# Antibody Fv designs against phage tail assembly chaperone G from Enterococcus

Target sequence: MIELQLKLDGKKKIFKANKVNPKTMRNLIVFYEKFEKEEYSELEALDAMIMIAVDIFKNPLLDFDAILEGFDSFEEMMQALEQVMVQIQEIESDGKKSKTGKK

Starting Fv, with heavy (H:) and light (L:) chains each numbered sequentially: VH: EVQLQQPGPVLVKPGASVRMSCKASGYTFTSYYMNWVKQSHGKSLEWIGIINPNNGKTKYNQKFKGKATLTVDTSSSTAYMELNSLTSEDSAVYYCTRPPLLGIFKRDRDYWGQGTSVTVSS VL: DVVLTQTPLSLPVNIGDQASISCKSTKSLVNIYGLLQLDWYLQKPGQSPQLLIYLSKKRASGVPDRFSGSGSGTDFTLKISRVEAEDLGVYYCFQSFDDYTFGSGTKLEIK

This is the structural model for those sequences.
């Protein structure tokens, strides 16, 4: 389960996704490749990661501004976005591990 | 500024339980996972488990399932580990630590407590 | 389970020498994003471990550029270009790809 928690209209809200579709997964891989190559400014990398998070959950209440406004600090927002990426990695690894063994 | 404060050495008897604390300060406690690490004989490091303070979810090293229990008290920004049914093999230094996740956006450093030395003796 | 094998277990050096420490994994540590989930820690005498290198090659905050990491899916190297007295201690590799495990450690010490 992939989860993102933030404040929406002053209340705690949790967004959930079971899977990441192939297009969004490709966009994540391209994002990390560009980030590793230092092809982003810090602002560009932030904006790209926020938009990827929007695409992951596909919820009309979760847009670019909802993520920017949903945290008490920049540090909390960045940590939450990275936790989403860790959760995706865990789901993909566990699925492969339990289904076919190690690759 | 970020600190993880752990208690000093404890001496306990075999068969007992011990609960040790890790008090966090200088950051938002619920925003970061907390890990626990055992170090035997000053050289062996073993990961015990991880807790998400925001929702209390835990994941344990299989070796420590049933031995260690991780909890948090968010009102006091404190993580806890309880070890049960102590034996001499549990004598070690126990660290709490806050590692960076992927570290991509904020190049955070890790933070470690000073460690709590647990000695199990008859 | 992923096993990390460090070599050498003990590395005697003189101050100013180059040092090289190897960590070999029984399983590829490349995650779904193409990142190598292998870190390096230093534990100086009497201290807690501290992170030196994360994602195989990225230096943690405050780590001098004489430290460098490299590697591929299973083979990783930590290099110190010129050893200083403050670099002495035990170096551990650590993987977070599949569960979490540490290597057995490499003690960097004066000849």
């Amino acid at each position: 389960m992939i989860e993102l928690q933030l404040k929406l209209d002053g209340k705690k809200k949790i967004f959930k996704a079971n899977k990441v579709n192939p297009k969004t997964m490709r966009n994540l891989i391209v994002f990390y490749e560009k980030f590793e190559k230092e092809e982003y400014s810090e602002l560009e990398a932030l904006d790209a990661m926020i938009m990827i998070a929007v695409d992951i959950f596909k919820n009309p209440l979760l847009d670019f501004d909802a993520i920017l406004e949903g945290f008490d600090s920049f540090e909390e927002m960045m940590q939450a976005l990275e936790q989403v990426m860790v959760q995706i990695q865990e789901i993909e690894s566990d699925g492969k591990k339990s289904k076919t063994g190690k690759k | 500024e970020v600190q993880l404060q752990q208690p000093g050495p404890v001496l306990v008897k075999p068969g007992a339980s011990v609960r040790m604390s890790c008090k966090a300060s200088g950051y938002t406690f619920t925003s970061y996972y907390m890990n626990w690490v055992k170090q035997s004989h000053g050289k062996s490091l073993e990961w015990i488990g991880i807790i998400n303070p925001n929702n209390g979810k835990t994941k344990y090293n299989q070796k420590f399932k049933g031995k260690a229990t991780l909890t948090v008290d968010t009102s006091s920004s404190t993580a806890y580990m309880e070890l049960n049914s102590l034996t001499s093999e549990d004598s070690a230094v126990y660290y709490c630590t806050r590692p960076p996740l992927l570290g991509i956006f904020k190049r955070d450093r890790d933070y470690w407590g000073q460690g709590t030395s647990v000695t199990v003796s008859s | 389970d992923v096993v990390l094998t460090q070599t050498p277990l003990s590395l005697p050096v003189n101050i100013g020498d180059q040092a090289s420490i190897s960590c070999k994994s029984t399983k590829s540590l490349v995650n779904i994003y193409g990142l190598l989930q292998l870190d390096w820690y230093l534990q100086k005498p009497g201290q807690s471990p501290q992170l030196l290198i994360y994602l195989s090659k990225k230096r943690a905050s405050g780590v001098p550029d004489r430290f460098s990491g490299s590697g591929s899916g299973t083979d990783f190297t930590l290099k110190i270009s010129r050893v200083e007295a403050e670099d002495l201690g035990v170096y551990y590799c650590f993987q977070s790809f599949d569960d979490y495990t540490f290597g057995s450690g490499t003690k960097l010490e004066i000849k």

All structures and binding effects described here are computed predictions, and none has been measured.

## Round 1: L:L35K

So here's the deal with the L:L35K variant: it is predicted to bind the target worse than the starting design. In CDR-L1, L:L35 rests against target Y32, whereas the lysine variant cannot be placed on the target with confidence. A flexible, charged side chain is probably a poor substitute for leucine's nonpolar surface beside this ring. The starting design remains the parent.

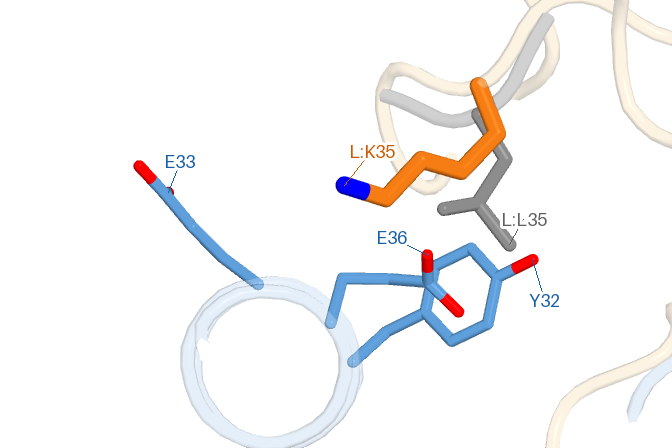
L:L35K near target Y32, E33 and E36, with the old side chain in gray, the new one in orange and target residues in blue. In every panel, a dashed line is a polar contact in that particular model; only those that persist from model to model count as bonds in the text.

## Round 2: L:K57N

Following L:K57N, the binder is expected to hold the target about as tightly as the parent does. L:K57, in CDR-L2, forms a salt bridge with target E36, while the shorter, neutral asparagine makes no lasting contact. The bridge seems to add little in this pose, perhaps because water competes for both charges. The parent keeps its lysine.

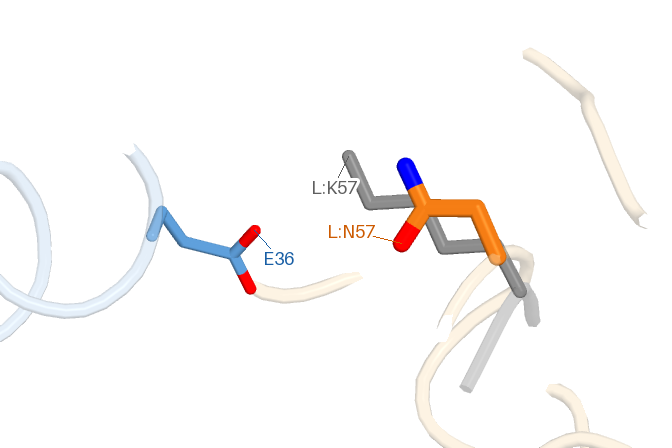
L:K57N beside target E36.

## Round 3: L:I32Q

The binder is altered by L:I32Q, and its predicted grip on the target tightens. The isoleucine in CDR-L1 packs against target M25, I88, Q89 and E92, but the glutamine only grazes target E92, so the local contacts do not explain the gain.

The pose also shifts. H:Y33 gains a hydrogen bond to target E90, and target E42 picks up packing from H:F105 and a hydrogen bond from the H:K106 backbone. Meanwhile, H:T28 loses its hydrogen bond to target E76, H:L101 leaves target Q79, and H:I104 leaves target Y32. Giving up the isoleucine's packing may let the Fv settle more favorably overall. This variant becomes the parent.

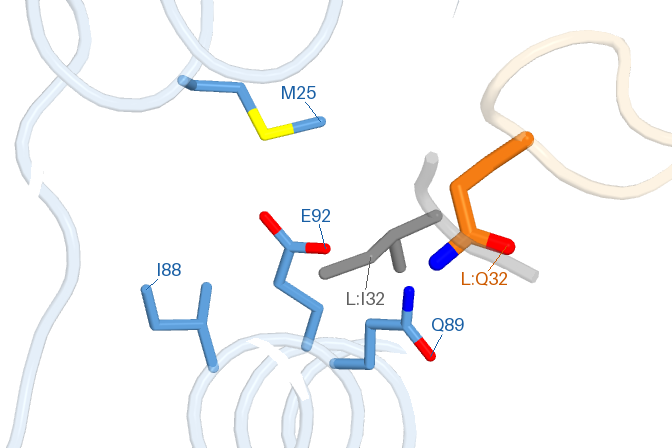
L:I32Q with target M25, I88, Q89 and E92.

## Round 4: H:R107G

The H:R107G variant is predicted to bind worse than the parent. In CDR-H3, H:R107 lies against target M78. Glycine has no side chain to keep that contact, and H:L101 also loses its packing on target Q83. The mutation removes a positive charge near an acidic surface and may make the loop floppier, either of which could add to the cost. It is not kept.

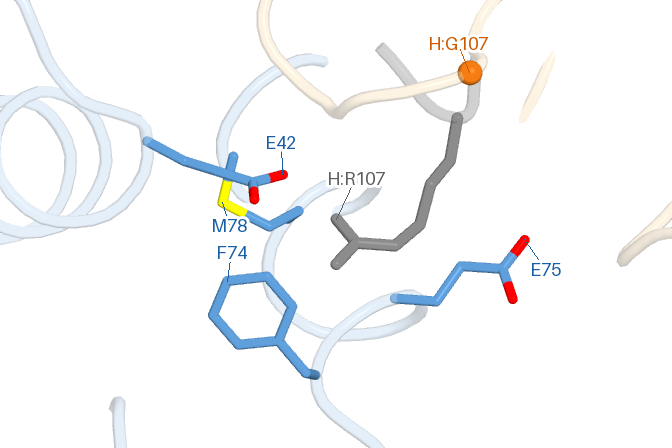
H:R107G near target E42, F74, E75 and M78.

## Round 5: L:Y33S

Following L:Y33S, the binder is expected to hold the target far less tightly. The CDR-L1 tyrosine spreads across target M25, I29, Y32 and Q89, and with serine in its place the model finds no reliable binding pose. Serine keeps a hydroxyl but probably lacks the reach and surface to cover this largely hydrophobic patch. The parent is unchanged.

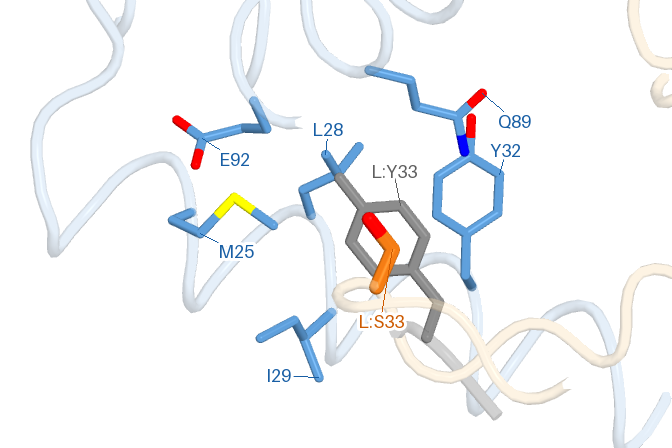
L:Y33S with target M25, L28, I29, Y32, Q89 and E92.

## Round 6: L:L35I

L:L35I greatly loosens the binder's predicted grip. In the current parent, L:L35 packs against target Y32 and E36, while the isoleucine variant yields no trustworthy placement. Isoleucine is just as large and nonpolar, but it branches closer to the backbone. Taken with the lysine result, this suggests that the site needs leucine's particular shape as well as its hydrophobicity. Leucine stays.

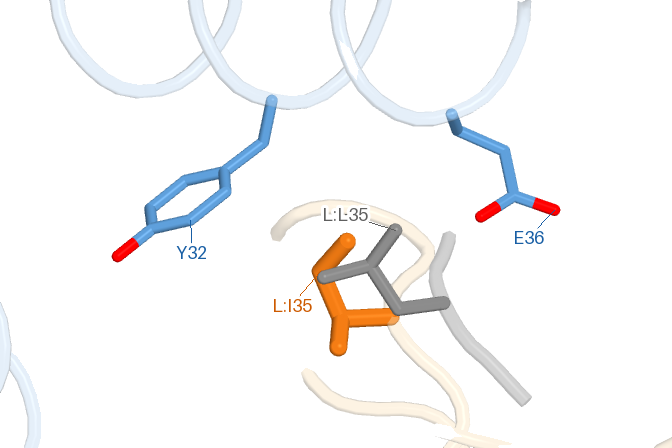
L:L35I beside target Y32 and E36.

## Round 7: H:T28Q

With the H:T28Q variant, predicted binding is about the same as the parent's. Since the shift in round 3, this CDR-H1 threonine has no persistent contact with the target, and the longer glutamine only brushes target Q79. The position appears too peripheral for this swap to matter, and the mutation is not carried forward.

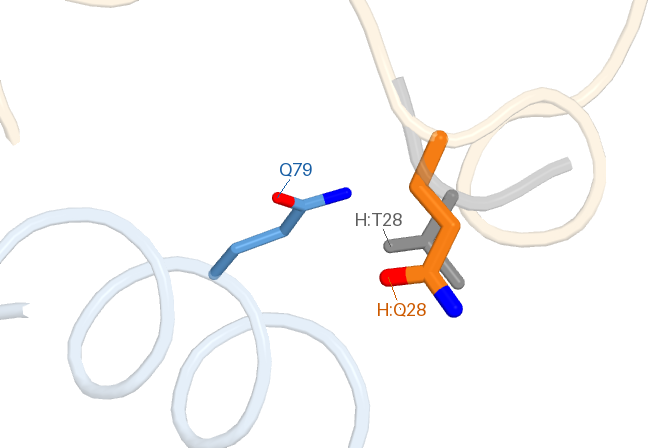
H:T28Q near target Q79.

## Round 8: H:F105Y

Following H:F105Y, the binder is expected to hold the target more tightly. The CDR-H3 phenylalanine packs against target E42, L46, M49, M78 and E82. Tyrosine keeps target M78 but otherwise lies against target F74 and E75, and its backbone hydrogen-bonds to target E82.

Elsewhere, H:Y32 gains a hydrogen bond to target Q79, and H:I104 packs against target E82. The contacts of H:L101 with target Q83, H:K106 with target E42, and L:Y33 with target I29 are lost. The new hydroxyl has no evident partner, so it may help by steering the ring to a better, less buried position. This variant is the new parent.

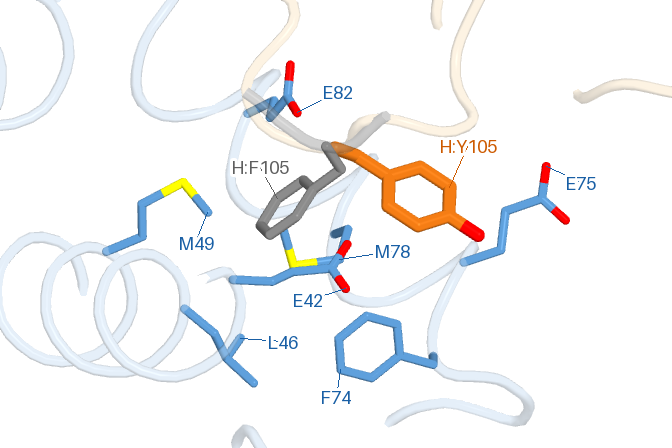
H:F105Y among target E42, L46, M49, F74, E75, M78 and E82.

## Round 9: L:Y33T

The binder is altered by L:Y33T, which leaves its predicted grip much looser. The parent's tyrosine contacts target Y32 and Q89, whereas threonine contacts target L28 and Y32 in a shifted pose. H:L102 gains packing on target Y32, H:K106 forms a salt bridge with target E75, and H:D108 moves away from the like charge of target E82. However, both L:L35 and L:K57 lose hold of target E36. As with serine, a small hydroxyl-bearing residue seems unable to stand in for tyrosine. The parent stays.

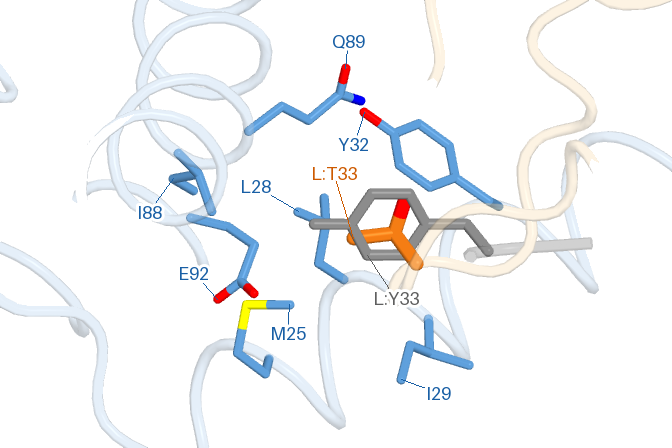
L:Y33T with target M25, L28, I29, Y32, I88, Q89 and E92.

## Round 10: L:Y33F

The L:Y33F variant is predicted to bind far worse than the parent. Phenylalanine keeps the tyrosine's contacts with target Y32 and Q89 and adds target M25, L28, I29 and E92, but the pose moves. H:L102 again reaches target Y32, and H:D108 again leaves target E82. L:K58 loses its hydrogen bond to the backbone of target F35 and its salt bridge with target E38.

Broader local packing thus need not improve the whole interface. The serine, threonine and phenylalanine results together suggest that both ring and hydroxyl help set the pose, although the hydroxyl shows no hydrogen bond to the target in this parent. Tyrosine is retained.

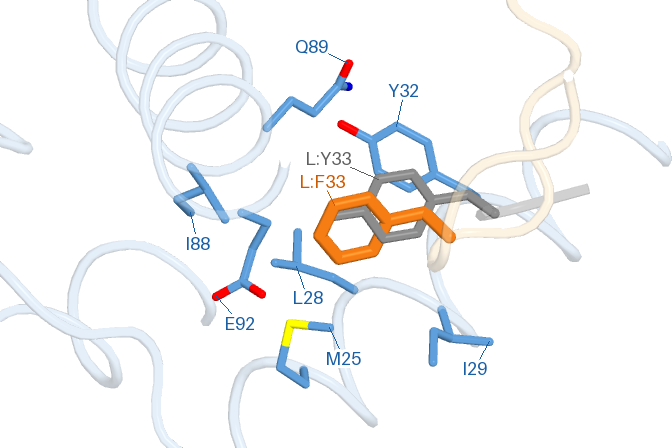
L:Y33F with target M25, L28, I29, Y32, I88, Q89 and E92.

## Round 11: L:G34N

Following L:G34N, the binder is expected to hold the target less tightly. This CDR-L1 glycine only skims target E36, and asparagine finds no stable partner. As the pose shifts, H:L102 gains target Y32 and H:Y105 gains target E42, while L:K57 loses its hydrogen bond to the backbone of target E36. Glycine may permit a loop shape that positions its sensitive neighbors, L:Y33 and L:L35. The mutation is dropped.

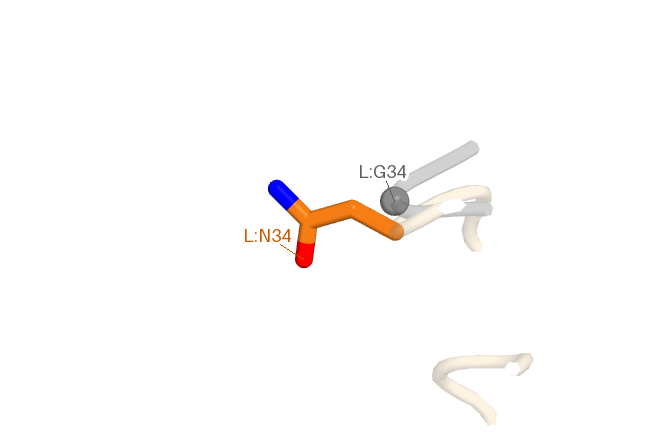
L:G34N, with no target residue close enough to be drawn.

## Round 12: H:Y32M

H:Y32M tightens the binder's predicted grip. The CDR-H1 tyrosine both packs against and hydrogen-bonds to target Q79, and methionine keeps only the packing. Its neighbors gain contacts, though: H:S31 hydrogen-bonds to target Q79, the H:T30 backbone hydrogen-bonds to target Q83, and H:Y33 packs against target Q83. H:D108 also no longer sits close to the like charge of target E82. The slimmer, more flexible side chain plausibly lets the loop lie closer to the target helix. This variant becomes the parent.

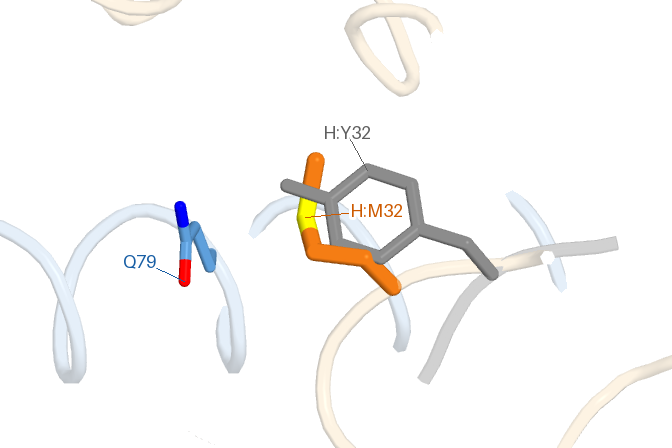
H:Y32M beside target Q79.

## Round 13: L:K58F

For the L:K58F variant, predicted binding is far worse than the parent's. In CDR-L2, L:K58 packs against target F35 and E36, hydrogen-bonds to both their backbones, and forms a salt bridge with target E38. With phenylalanine, the docking becomes uncertain. Lysine likely suits the exposed carbonyls and acidic side chain at this helix end, to which a phenyl ring offers neither charge nor hydrogen bonds. Lysine stays.

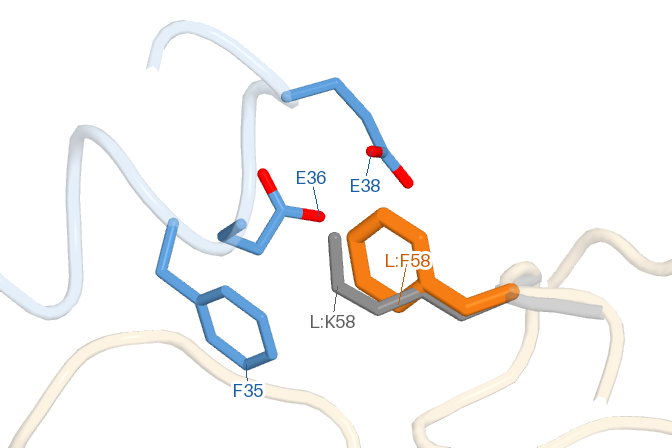
L:K58F laid onto the parent's pose, with target F35, E36 and E38.

## Round 14: H:I104V

Following H:I104V, the binder is expected to hold the target about as tightly as the parent. The CDR-H3 isoleucine packs against target F31, F35, M49 and E82. Valine trades target F31 for M78 and keeps the rest, including the backbone hydrogen bond to target E82. H:T28 gains packing on target E76, while H:N52 and the H:K106 backbone gain hydrogen bonds to target Q83 and E42, respectively. The pocket appears to accept either branched, nonpolar residue, and the parent keeps isoleucine.

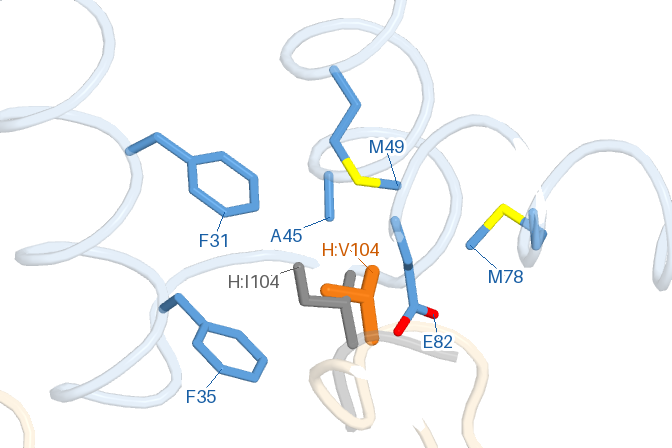
H:I104V among target F31, F35, A45, M49, M78 and E82.

## Round 15: H:G103R

The binder is altered by H:G103R, and its predicted grip weakens sharply. In CDR-H3, the H:G103 backbone hydrogen-bonds to target E82, but the arginine variant has no dependable modelled pose. Although arginine could in principle pair with that glutamate, its bulk probably crowds or reshapes the turn that presents the backbone. The mutation is not kept.

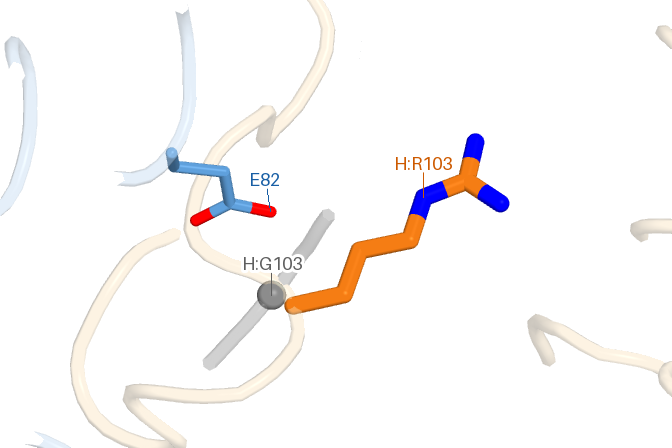
H:G103R beside target E82.

## The design with L:I32Q, H:F105Y and H:Y32M

The best design of the run carries these three mutations. It is predicted to bind far better than the starting design, and its interface is modelled with confidence.

Final sequence: VH: EVQLQQPGPVLVKPGASVRMSCKASGYTFTSMYMNWVKQSHGKSLEWIGIINPNNGKTKYNQKFKGKATLTVDTSSSTAYMELNSLTSEDSAVYYCTRPPLLGIYKRDRDYWGQGTSVTVSS VL: DVVLTQTPLSLPVNIGDQASISCKSTKSLVNQYGLLQLDWYLQKPGQSPQLLIYLSKKRASGVPDRFSGSGSGTDFTLKISRVEAEDLGVYYCFQSFDDYTFGSGTKLEIK

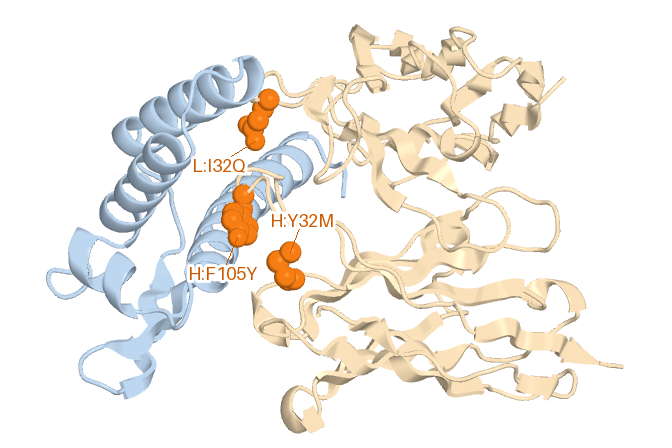
The whole final complex, with the target in pale blue, the binder in pale orange and the side chains that differ from the start as orange spheres.

## What this target wants from a binder

The predictions favor a CDR-H3 whose backbone, from H:L102 to H:Y105, hydrogen-bonds to target E82, with glycine at H:103. Around it, they favor isoleucine or valine at H:104 against target F35 and M49, and tyrosine over phenylalanine at H:105, against target F74, E75 and M78. Arginine is preferred to glycine at H:107, where it forms a salt bridge with target E42 in the final model. In CDR-H1, methionine at H:32 goes with closer contact along target Q79 and Q83.

On the light chain, the predictions favor tyrosine at L:33 and leucine at L:35 against target Y32, with glycine between them and glutamine rather than isoleucine at L:32. They also favor lysine at L:58, facing target F35, E36 and E38. H:28 and L:57 each tolerate the polar replacement tried.

The changes to avoid, by these predictions, are bulk at H:103, an aromatic ring in place of L:K58, and substitutions from L:Y33 to L:L35, even conservative ones. Extra packing at one residue is a poor guide here, because a mutation can reposition the whole Fv.